# Nanobody design against the Mical calponin-homology domain

The binder covered a largely helical surface of the calponin-homology (CH) domain of Drosophila melanogaster [F-actin]-monooxygenase Mical. On this surface, leucine and isoleucine side chains lay among charged and polar residues, with loops alongside. All structures and binding effects described here were predicted by computation, and none was measured.

Target sequence: LPQGATLLRWISAQLHSYQFIPELKEASDVFRNGRVLCALINRYRPDLIDYAATKDMSPVECNELSFAVLERELHIDRVMSAKQSLDLTELESRIWLNYLDQICDLFR

Starting nanobody (VHH): EVQLVESGGGLVQPGRSLTLSCAASGFTVENIILGWYRQAPGKQRELVAAILGERINYADSVKGRFTISRDNAKNSIYLQMNSLRPEDTALYYCAAFPDPRFRVYWGQGTQVTVSS

Predicted structure:
């Protein structure tokens, strides 16, 4: 029933050993601090993102890094700017769930 | 089989208007998230406007100037762009988000250039 909830639970499970990962209840939680996608990429492709190096980066900087890596190296199209990712409306949240599903499908 | 074909771009002077069209085939536009994106040279692709059923969202930079609409009979969406500014210059894309589990479908883009 709640597709997003299943996806967010899967992401949380992949990141159980990572620090600074918030509880993921909705799509905006993935993007708010910027570290979730950086951690997810680091878990599966540590050559592309150094998670420890993100500790001093802002949420916008973290999301910009992860979106750029996903587009250039992992071939997942960017669907919004990093600034847009921090202020999601309901419609935008549905677009971001689609993006997250593509990312997770890449690693599953 | 899914196609999105944009049209209506061109060179216009600041303050003028353009209407962009996006014709869809391979799916019906009525119950799907559709959006207009733009990308200026050296910039990130950004969402301009999105529509799902009766719900519509606009980027702050275009709110009040641009209007997205959908015509179910023609299986198309449109972007009416009024009061155009040089910073609106970009390649404009139509995009469809049919299901969270499937890839975004992109059109090839139509160029809008706002210049004296």
């Amino acid at each position: 029933l709640p597709q997003g909830a299943t996806l967010l639970r899967w992401i949380s499970a992949q990141l159980h050993s990572y620090q600074f990962i918030p509880e993921l209840k909705e799509a905006s939680d993935v993007f708010r601090n910027g570290r979730v996608l950086c951690a997810l990429i680091n878990r599966y492709r540590p050559d592309l993102i150094d998670y420890a190096a993100t500790k001093d980066m802002s949420p916008v900087e973290c999301n910009e890094l992860s979106f750029a890596v996903l587009e250039r190296e992992l071939h997942i199209d960017r669907v919004m700017s990093a600034k847009q990712s921090l202020d999601l409306t309901e419609l935008e949240s549905r677009i971001w769930l689609n993006y997250l599903d593509q990312i997770c499908d890449l690693f599953r | 089989e899914v196609q999105l074909v944009e049209s209506g771009g061109g060179l216009v002077q600041p303050g003028r208007s353009l209407t962009l069209s996006c014709a869809a085939s391979g799916f019906t536009v009525e119950n799907i998230i559709l959006g207009w994106y733009r990308q200026a040279p050296g910039k990130q692709r950004e969402l301009v406007a999105a529509i799902l059923g009766e719900r519509i969202n606009y980027a702050d930079s275009v709110k009040g100037r641009f209007t997205i609409s959908r015509d179910n009979a023609k299986n198309s969406i449109y972007l009416q762009m009024n009061s155009l500014r040089p910073e609106d210059t970009a390649l404009y894309y139509c995009a469809a988000f049919p299901d969270p589990r499937f890839r975004v479908y992109w059109g090839q883009g139509t160029q809008v250039t706002v210049s004296s």

Numbering runs sequentially along each chain, without an antibody scheme. Initially, binder Ile33 in CDR1, Leu52 in CDR2 and Phe97 in CDR3 covered the patch formed by target Leu91, Arg94 and Ile95. The framework also took part, with binder Tyr37, Gln44 and Trp106 hydrogen-bonding to the target loop from Asp77 to Val79.

Each step modified the parent sequence, meaning the best design so far. Substitutions were carried forward only when predicted binding improved.

## 1. Substitutions along CDR3

F97M+R101N+R103A+V104T reduced predicted binding. Binder Phe97 had rested on target Ile95, whereas the other replaced residues made marginal contact at most. The variant could not be placed reliably, so its new contacts were unknown, and disturbed packing at binder position 97 was only a possible cause.

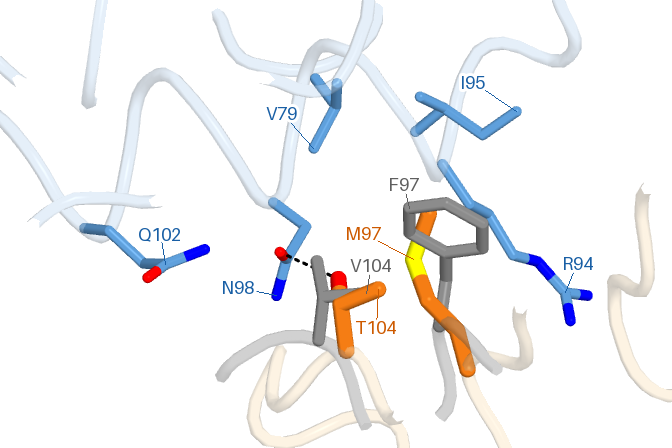
F97M and V104T are shown near target Val79, Ile95 and Asn98, with old side chains gray, new ones orange and target residues blue. Each close-up shows one of several predicted models, with close polar atoms joined by dashes; the discussion ignores those that don't recur across predictions.

## 2. Positions 33 and 101

With I33M+R101N, predicted binding was essentially unchanged. Binder Met33 kept the isoleucine's contacts with target Arg94 and Ile95 but exchanged Leu91 for Glu92. Binder Asn101, like the arginine, only grazed target Asp101. Elsewhere, binder Lys63 gained a salt bridge to target Glu90, and binder Leu52 lost contact with target Arg94. Gains and losses may have balanced.

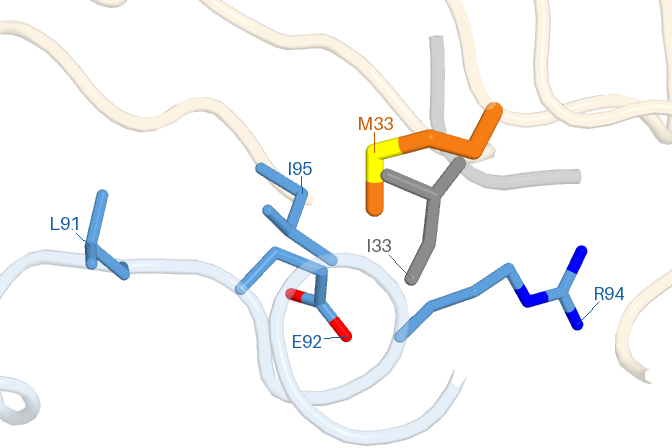
I33M is shown with target Leu91, Glu92, Arg94 and Ile95.

## 3. Aromatic residues at 52 and 97

L52F+F97Y lowered predicted binding and left no dependable pose. Binder Leu52 had lain against target Leu91 and Arg94, and binder Phe97 against target Ile95. A bulky ring or an added hydroxyl may have fitted this patch poorly, but their effects were not separated.

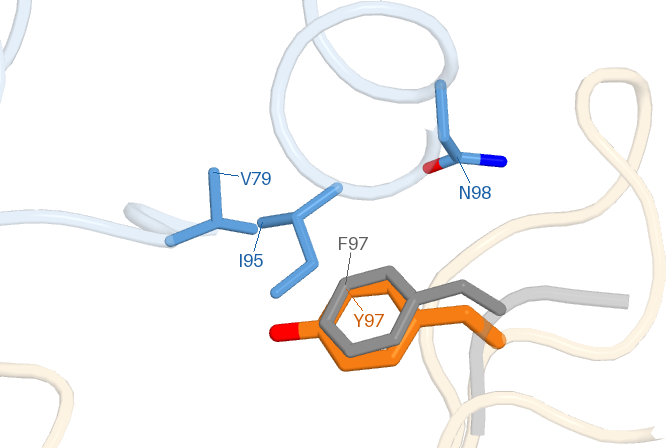
F97Y is shown beside target Val79, Ile95 and Asn98.

## 4. Positions 52, 57, 97 and 103

After L52Q+N57H+F97Q+R103Y, predicted binding was reduced. Binder Asn57 and Arg103 had made little or no contact, while the glutamines replaced hydrophobic residues covering target Leu91 and Ile95. Amides are costly to bury without hydrogen-bond partners, although the modelled complex was too uncertain to confirm that explanation.

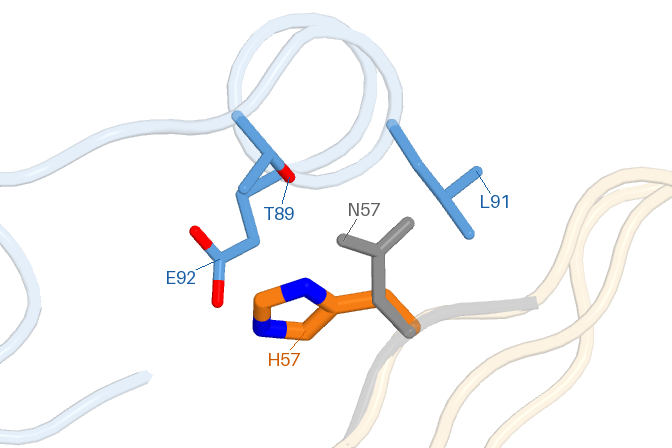
N57H, superimposed on the earlier pose, is shown near target Thr89, Leu91 and Glu92.

## 5. Positions 97 and 100 to 102

F97I+P100E+R101G+F102Y improved predicted binding, and the variant became the parent sequence. Binder Ile97 kept the contact with target Ile95 and also reached Asn98. Binder Gly101 formed a backbone hydrogen bond to target Asp101, which the arginine had only brushed. Binder Pro98 gained a backbone hydrogen bond to target Asn98, and binder Tyr102 preserved the one that phenylalanine had made.

Binder Glu100 settled against target Gln3 and Asp101, despite sharing the latter's negative charge. CDR3 seemed to sit more closely, perhaps helped by glycine's flexibility, but no single substitution could be credited.

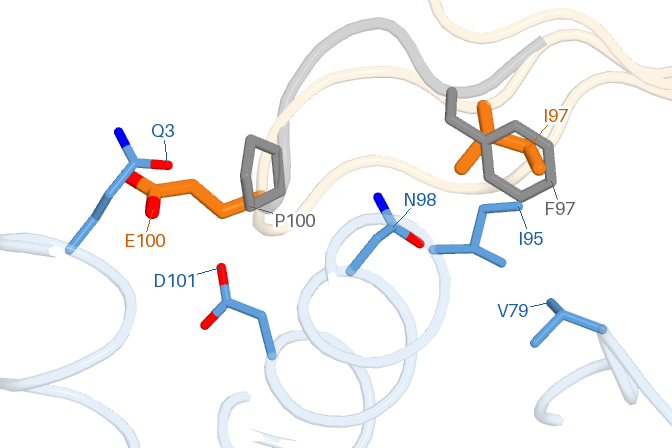
P100E and F97I are shown with target Gln3, Ile95, Asn98 and Asp101.

## 6. Positions 52 and 101

L52V+G101D sharply reduced predicted binding, and no credible pose emerged. Valine may have been too short to keep the leucine's contacts with target Leu91 and Arg94. Replacing binder Gly101 also put an acid where the backbone had bonded to target Asp101, possibly causing repulsion.

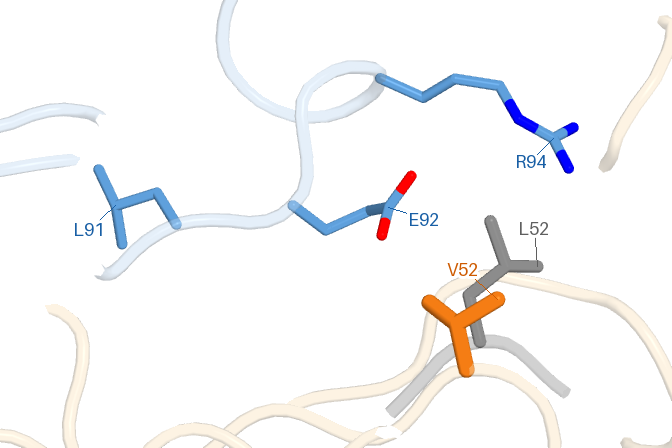
L52V is shown beside target Leu91, Glu92 and Arg94.

## 7. Positions 50, 55, 99 and 100

For A50S+R55E+D99S+E100D, predicted binding was greatly reduced. The parent sequence had salt bridges from binder Arg55 to target Glu90 and from binder Asp99 to target Arg94. This step reversed the first binder charge, removed the second and added a hydroxyl beside target Leu91. Any of these could have mattered, as the new contacts were unresolved.

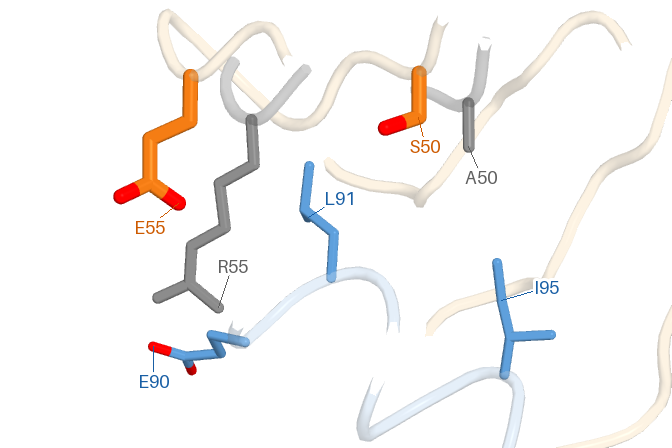
A50S and R55E are shown with target Glu90, Leu91 and Ile95.

## 8. Position 55 and the CDR3 loop

R55Y+P98L+G101A+Y102L caused a large reduction in predicted binding. Binder Pro98 and Tyr102 had made backbone hydrogen bonds to target Asn98, as had binder Gly101 to target Asp101. Replacing both proline and glycine may have reshaped the loop, and tyrosine could not reproduce the salt bridge to target Glu90. The variant's placement was uncertain.

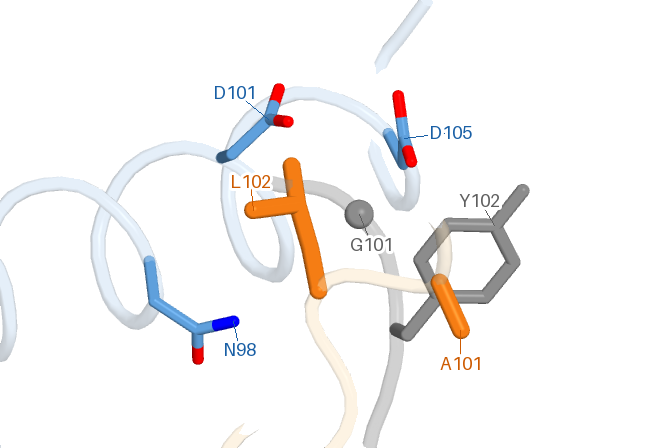
Y102L and G101A, overlaid on the earlier pose, are shown with target Asn98, Asp101 and Asp105.

## 9. Positions 52 and 103

L52M+R103Y reduced predicted binding without yielding a trustworthy complex. Binder Arg103 had only skimmed target Gln102, so losing the branched leucine against target Leu91 and Arg94 seemed the likelier cause, though it was not isolated.

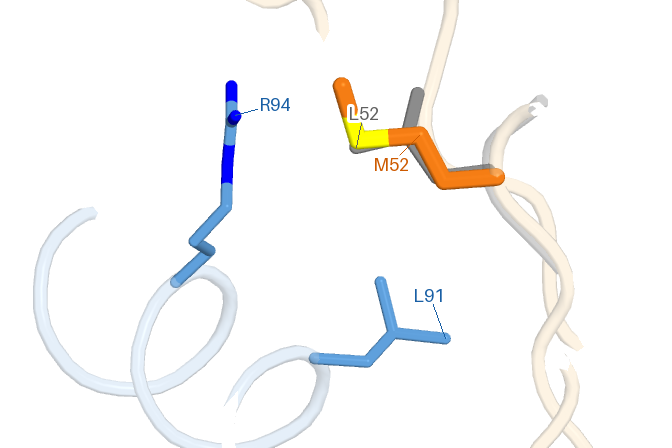
L52M is shown next to target Leu91 and Arg94.

## 10. Positions 33 and 99

With I33Q+D99H, predicted binding fell. Glutamine brought a polar group where binder Ile33 had covered target Leu91, Arg94 and Ile95, and histidine removed the acid paired with target Arg94. Either was a plausible cost, but the new arrangement could not be established.

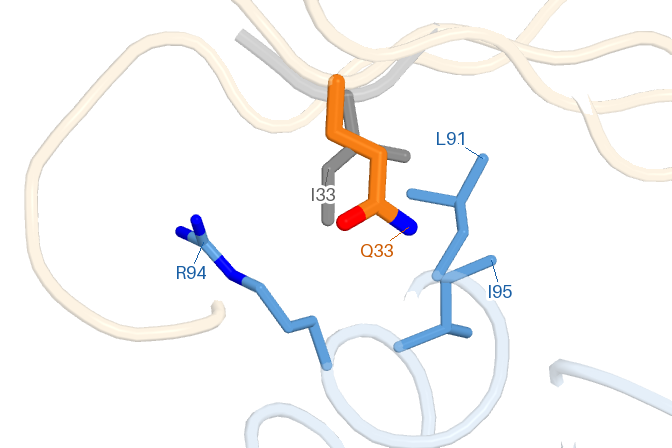
I33Q, placed on the earlier pose, is shown with target Leu91, Arg94 and Ile95.

## 11. Larger residues at 50 and 101

A50Y+G101M strongly reduced predicted binding. Binder Ala50 had touched target Leu91, and the backbone of binder Gly101 had bonded to target Asp101. Larger side chains may have crowded these close approaches, though there was no reliable pose to check.

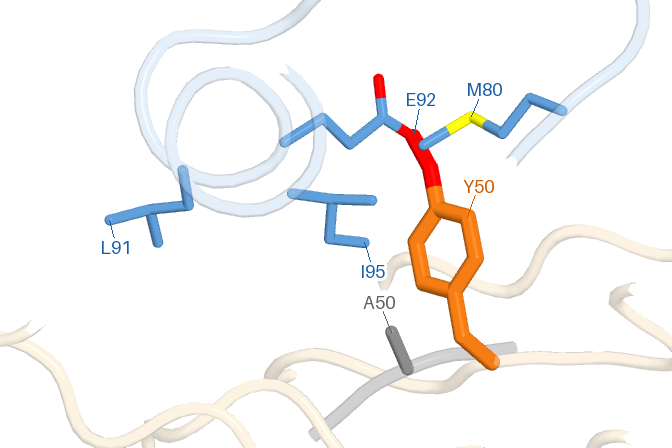
A50Y is shown among target Met80, Leu91, Glu92 and Ile95.

## 12. Positions 33 and 98

Following I33E+P98Q, predicted binding dropped steeply and the binder's position was ill defined. Glutamate introduced a charge where isoleucine had met target Leu91 and Ile95. Losing the ring of binder Pro98 may also have loosened the backbone that bonded to target Asn98.

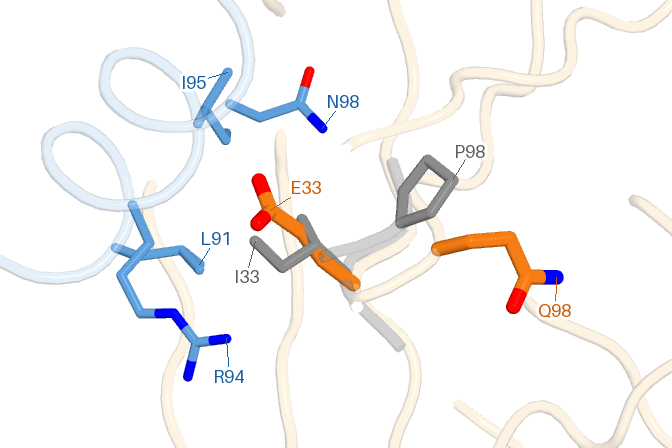
I33E and P98Q, superimposed on the earlier pose, are shown with target Leu91, Arg94, Ile95 and Asn98.

## 13. Positions 55 and 102

R55L+Y102K improved predicted binding, and both substitutions were carried forward. Binder Leu55 lay against target Glu90 in place of the arginine's salt bridge, while binder Lys102 kept the backbone hydrogen bond to target Asn98. The bridge from binder Asp99 to target Arg94 also disappeared. These contacts did not explain the gain, but they suggested that neither bridge was essential.

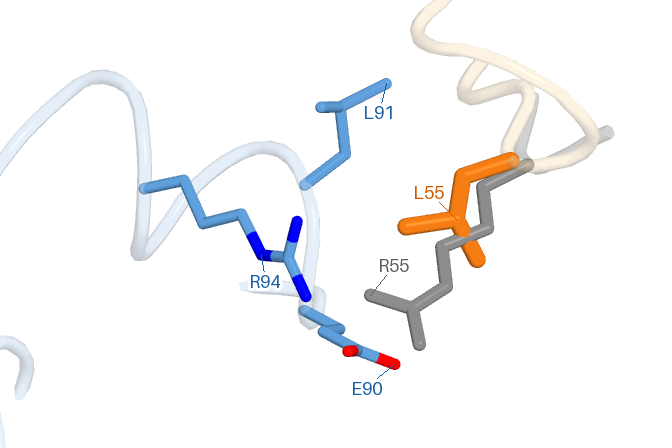
R55L is shown with target Glu90, Leu91 and Arg94.

## 14. CDR2 and position 99

E54D+L55S+N57T+D99E left predicted binding about the same. Binder position 54 still had no stable contact, and Ser55 gave up the leucine's packing against target Glu90. Binder Thr57 kept the asparagine's hydrogen bond to target Thr89 with less packing, while binder Glu99 formed a salt bridge to target Arg94. These effects may have cancelled.

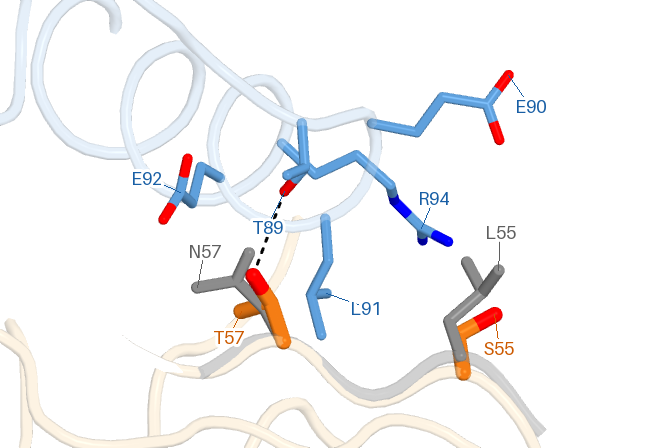
N57T and L55S are shown near target Thr89, Glu90 and Leu91.

## 15. Positions 101 and 103

G101Y+R103K reduced predicted binding. Binder Tyr101 lost the glycine's backbone hydrogen bond to target Asp101, and binder Lys103 lost the arginine's faint contact with target Gln102. The missing bond suggested that glycine helped the loop approach the helix.

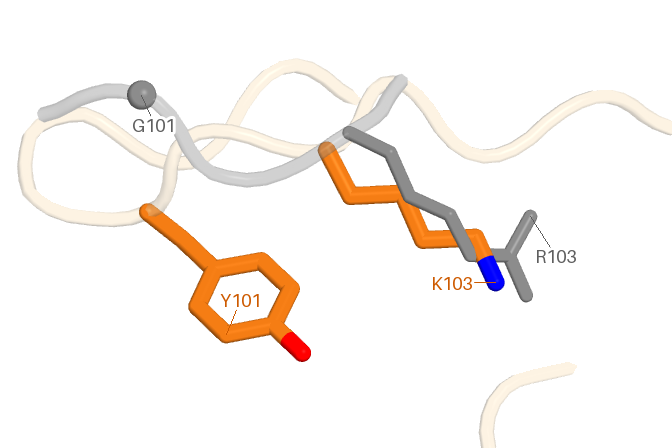
G101Y and R103K are shown with the old binder laid onto the new pose and no target residue near enough to draw.

## 16. Positions 57 and 97

With N57R+I97M, predicted binding declined. Binder Arg57 gained a salt bridge to target Glu92 but lost the hydrogen bond to target Thr89. Binder Met97 still touched target Ile95 but no longer Asn98. The new charge pair apparently did not make up for those losses.

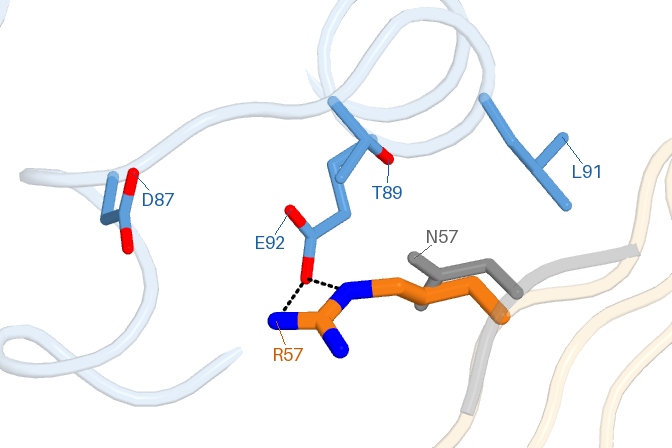
N57R is shown with target Asp87, Thr89, Leu91 and Glu92.

## 17. Positions 57 and 99

N57T+D99E improved predicted binding and entered the parent sequence. Like the asparagine, binder Thr57 hydrogen-bonded to target Thr89 and touched Leu91 and Glu92. Binder Glu99, like the aspartate, only grazed target Asn98. In the framework, Gln44 gained a hydrogen bond to target Arg78, while binder Leu47 lost its contacts with target Met80 and Gln84.

The local contacts offered no clear reason for the gain. Step 14 had included the same pair, so its additional E54D+L55S apparently offset the benefit.

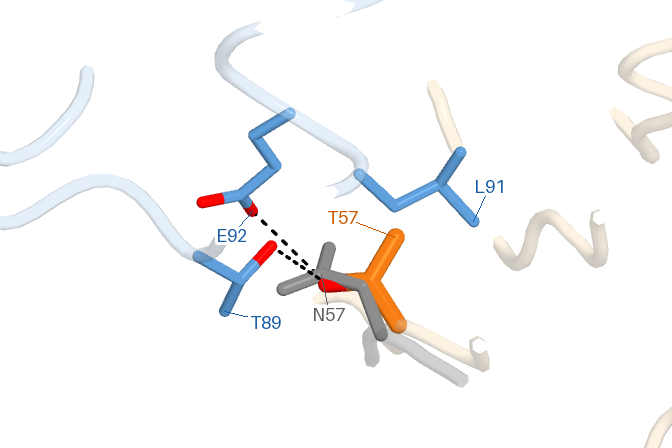
N57T is shown beside target Thr89, Leu91 and Glu92.

## 18. Substitutions across the CDRs

I33L+L55K+T57A+I97L greatly reduced predicted binding. Binder Leu33 lost contact with target Arg94, binder Leu97 lost target Asn98, and binder Ala57 lacked the hydroxyl for bonding to target Thr89. Salt bridges from binder Lys55 and Arg45 to target Glu90 and Glu71, respectively, did not compensate, nor did the restored contacts of binder Leu47. Side-chain shape and the hydrogen bond seemed to matter more than added charge pairs.

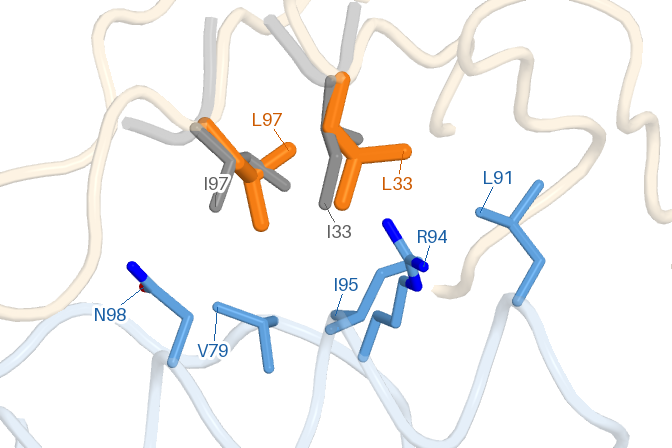
I33L and I97L are shown with target Leu91, Arg94, Ile95 and Asn98.

## The resulting design

The best design came from step 17 and carried R55L+N57T+F97I+D99E+P100E+R101G+F102K relative to the start. Its predicted binding was greatly improved, and its interface was modelled with moderate confidence.

Final sequence: EVQLVESGGGLVQPGRSLTLSCAASGFTVENIILGWYRQAPGKQRELVAAILGELITYADSVKGRFTISRDNAKNSIYLQMNSLRPEDTALYYCAAIPEEGKRVYWGQGTQVTVSS

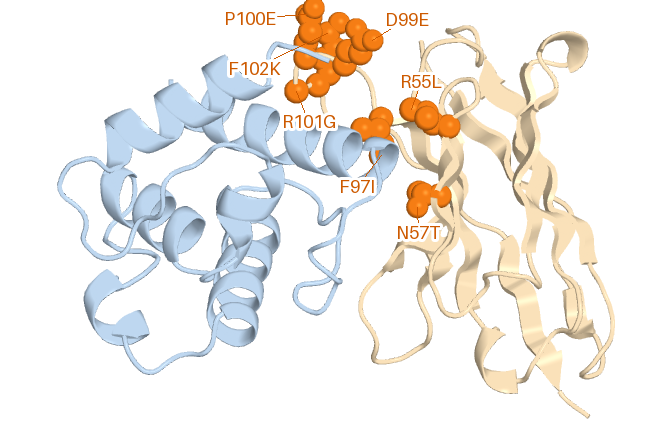
The whole final complex is shown with the target pale blue, the binder pale orange and side chains that differ from the start as orange spheres.

## What the predictions favored

The predictions favored aliphatic cover for the patch around target Leu91 and Ile95: binder Ile33, a small Ala50, Leu52, Leu55 and Ile97, which also reached target Asn98. At binder position 57 they favored a short polar side chain, such as threonine, bonded to target Thr89. In CDR3, Pro98 and Gly101 supplied backbone hydrogen bonds to target Asn98 and Asp101. Framework Tyr37, Gln44 and Trp106 held the target loop from Asp77 to Val79, although they were never varied.

The results argued against polar or charged residues on the hydrophobic patch, bulk at binder positions 50 and 101, and replacing binder Leu52 or Pro98. Giving up packing or hydrogen bonds for salt bridges was also disfavored. Because every step combined substitutions, these preferences for individual positions remained inferences.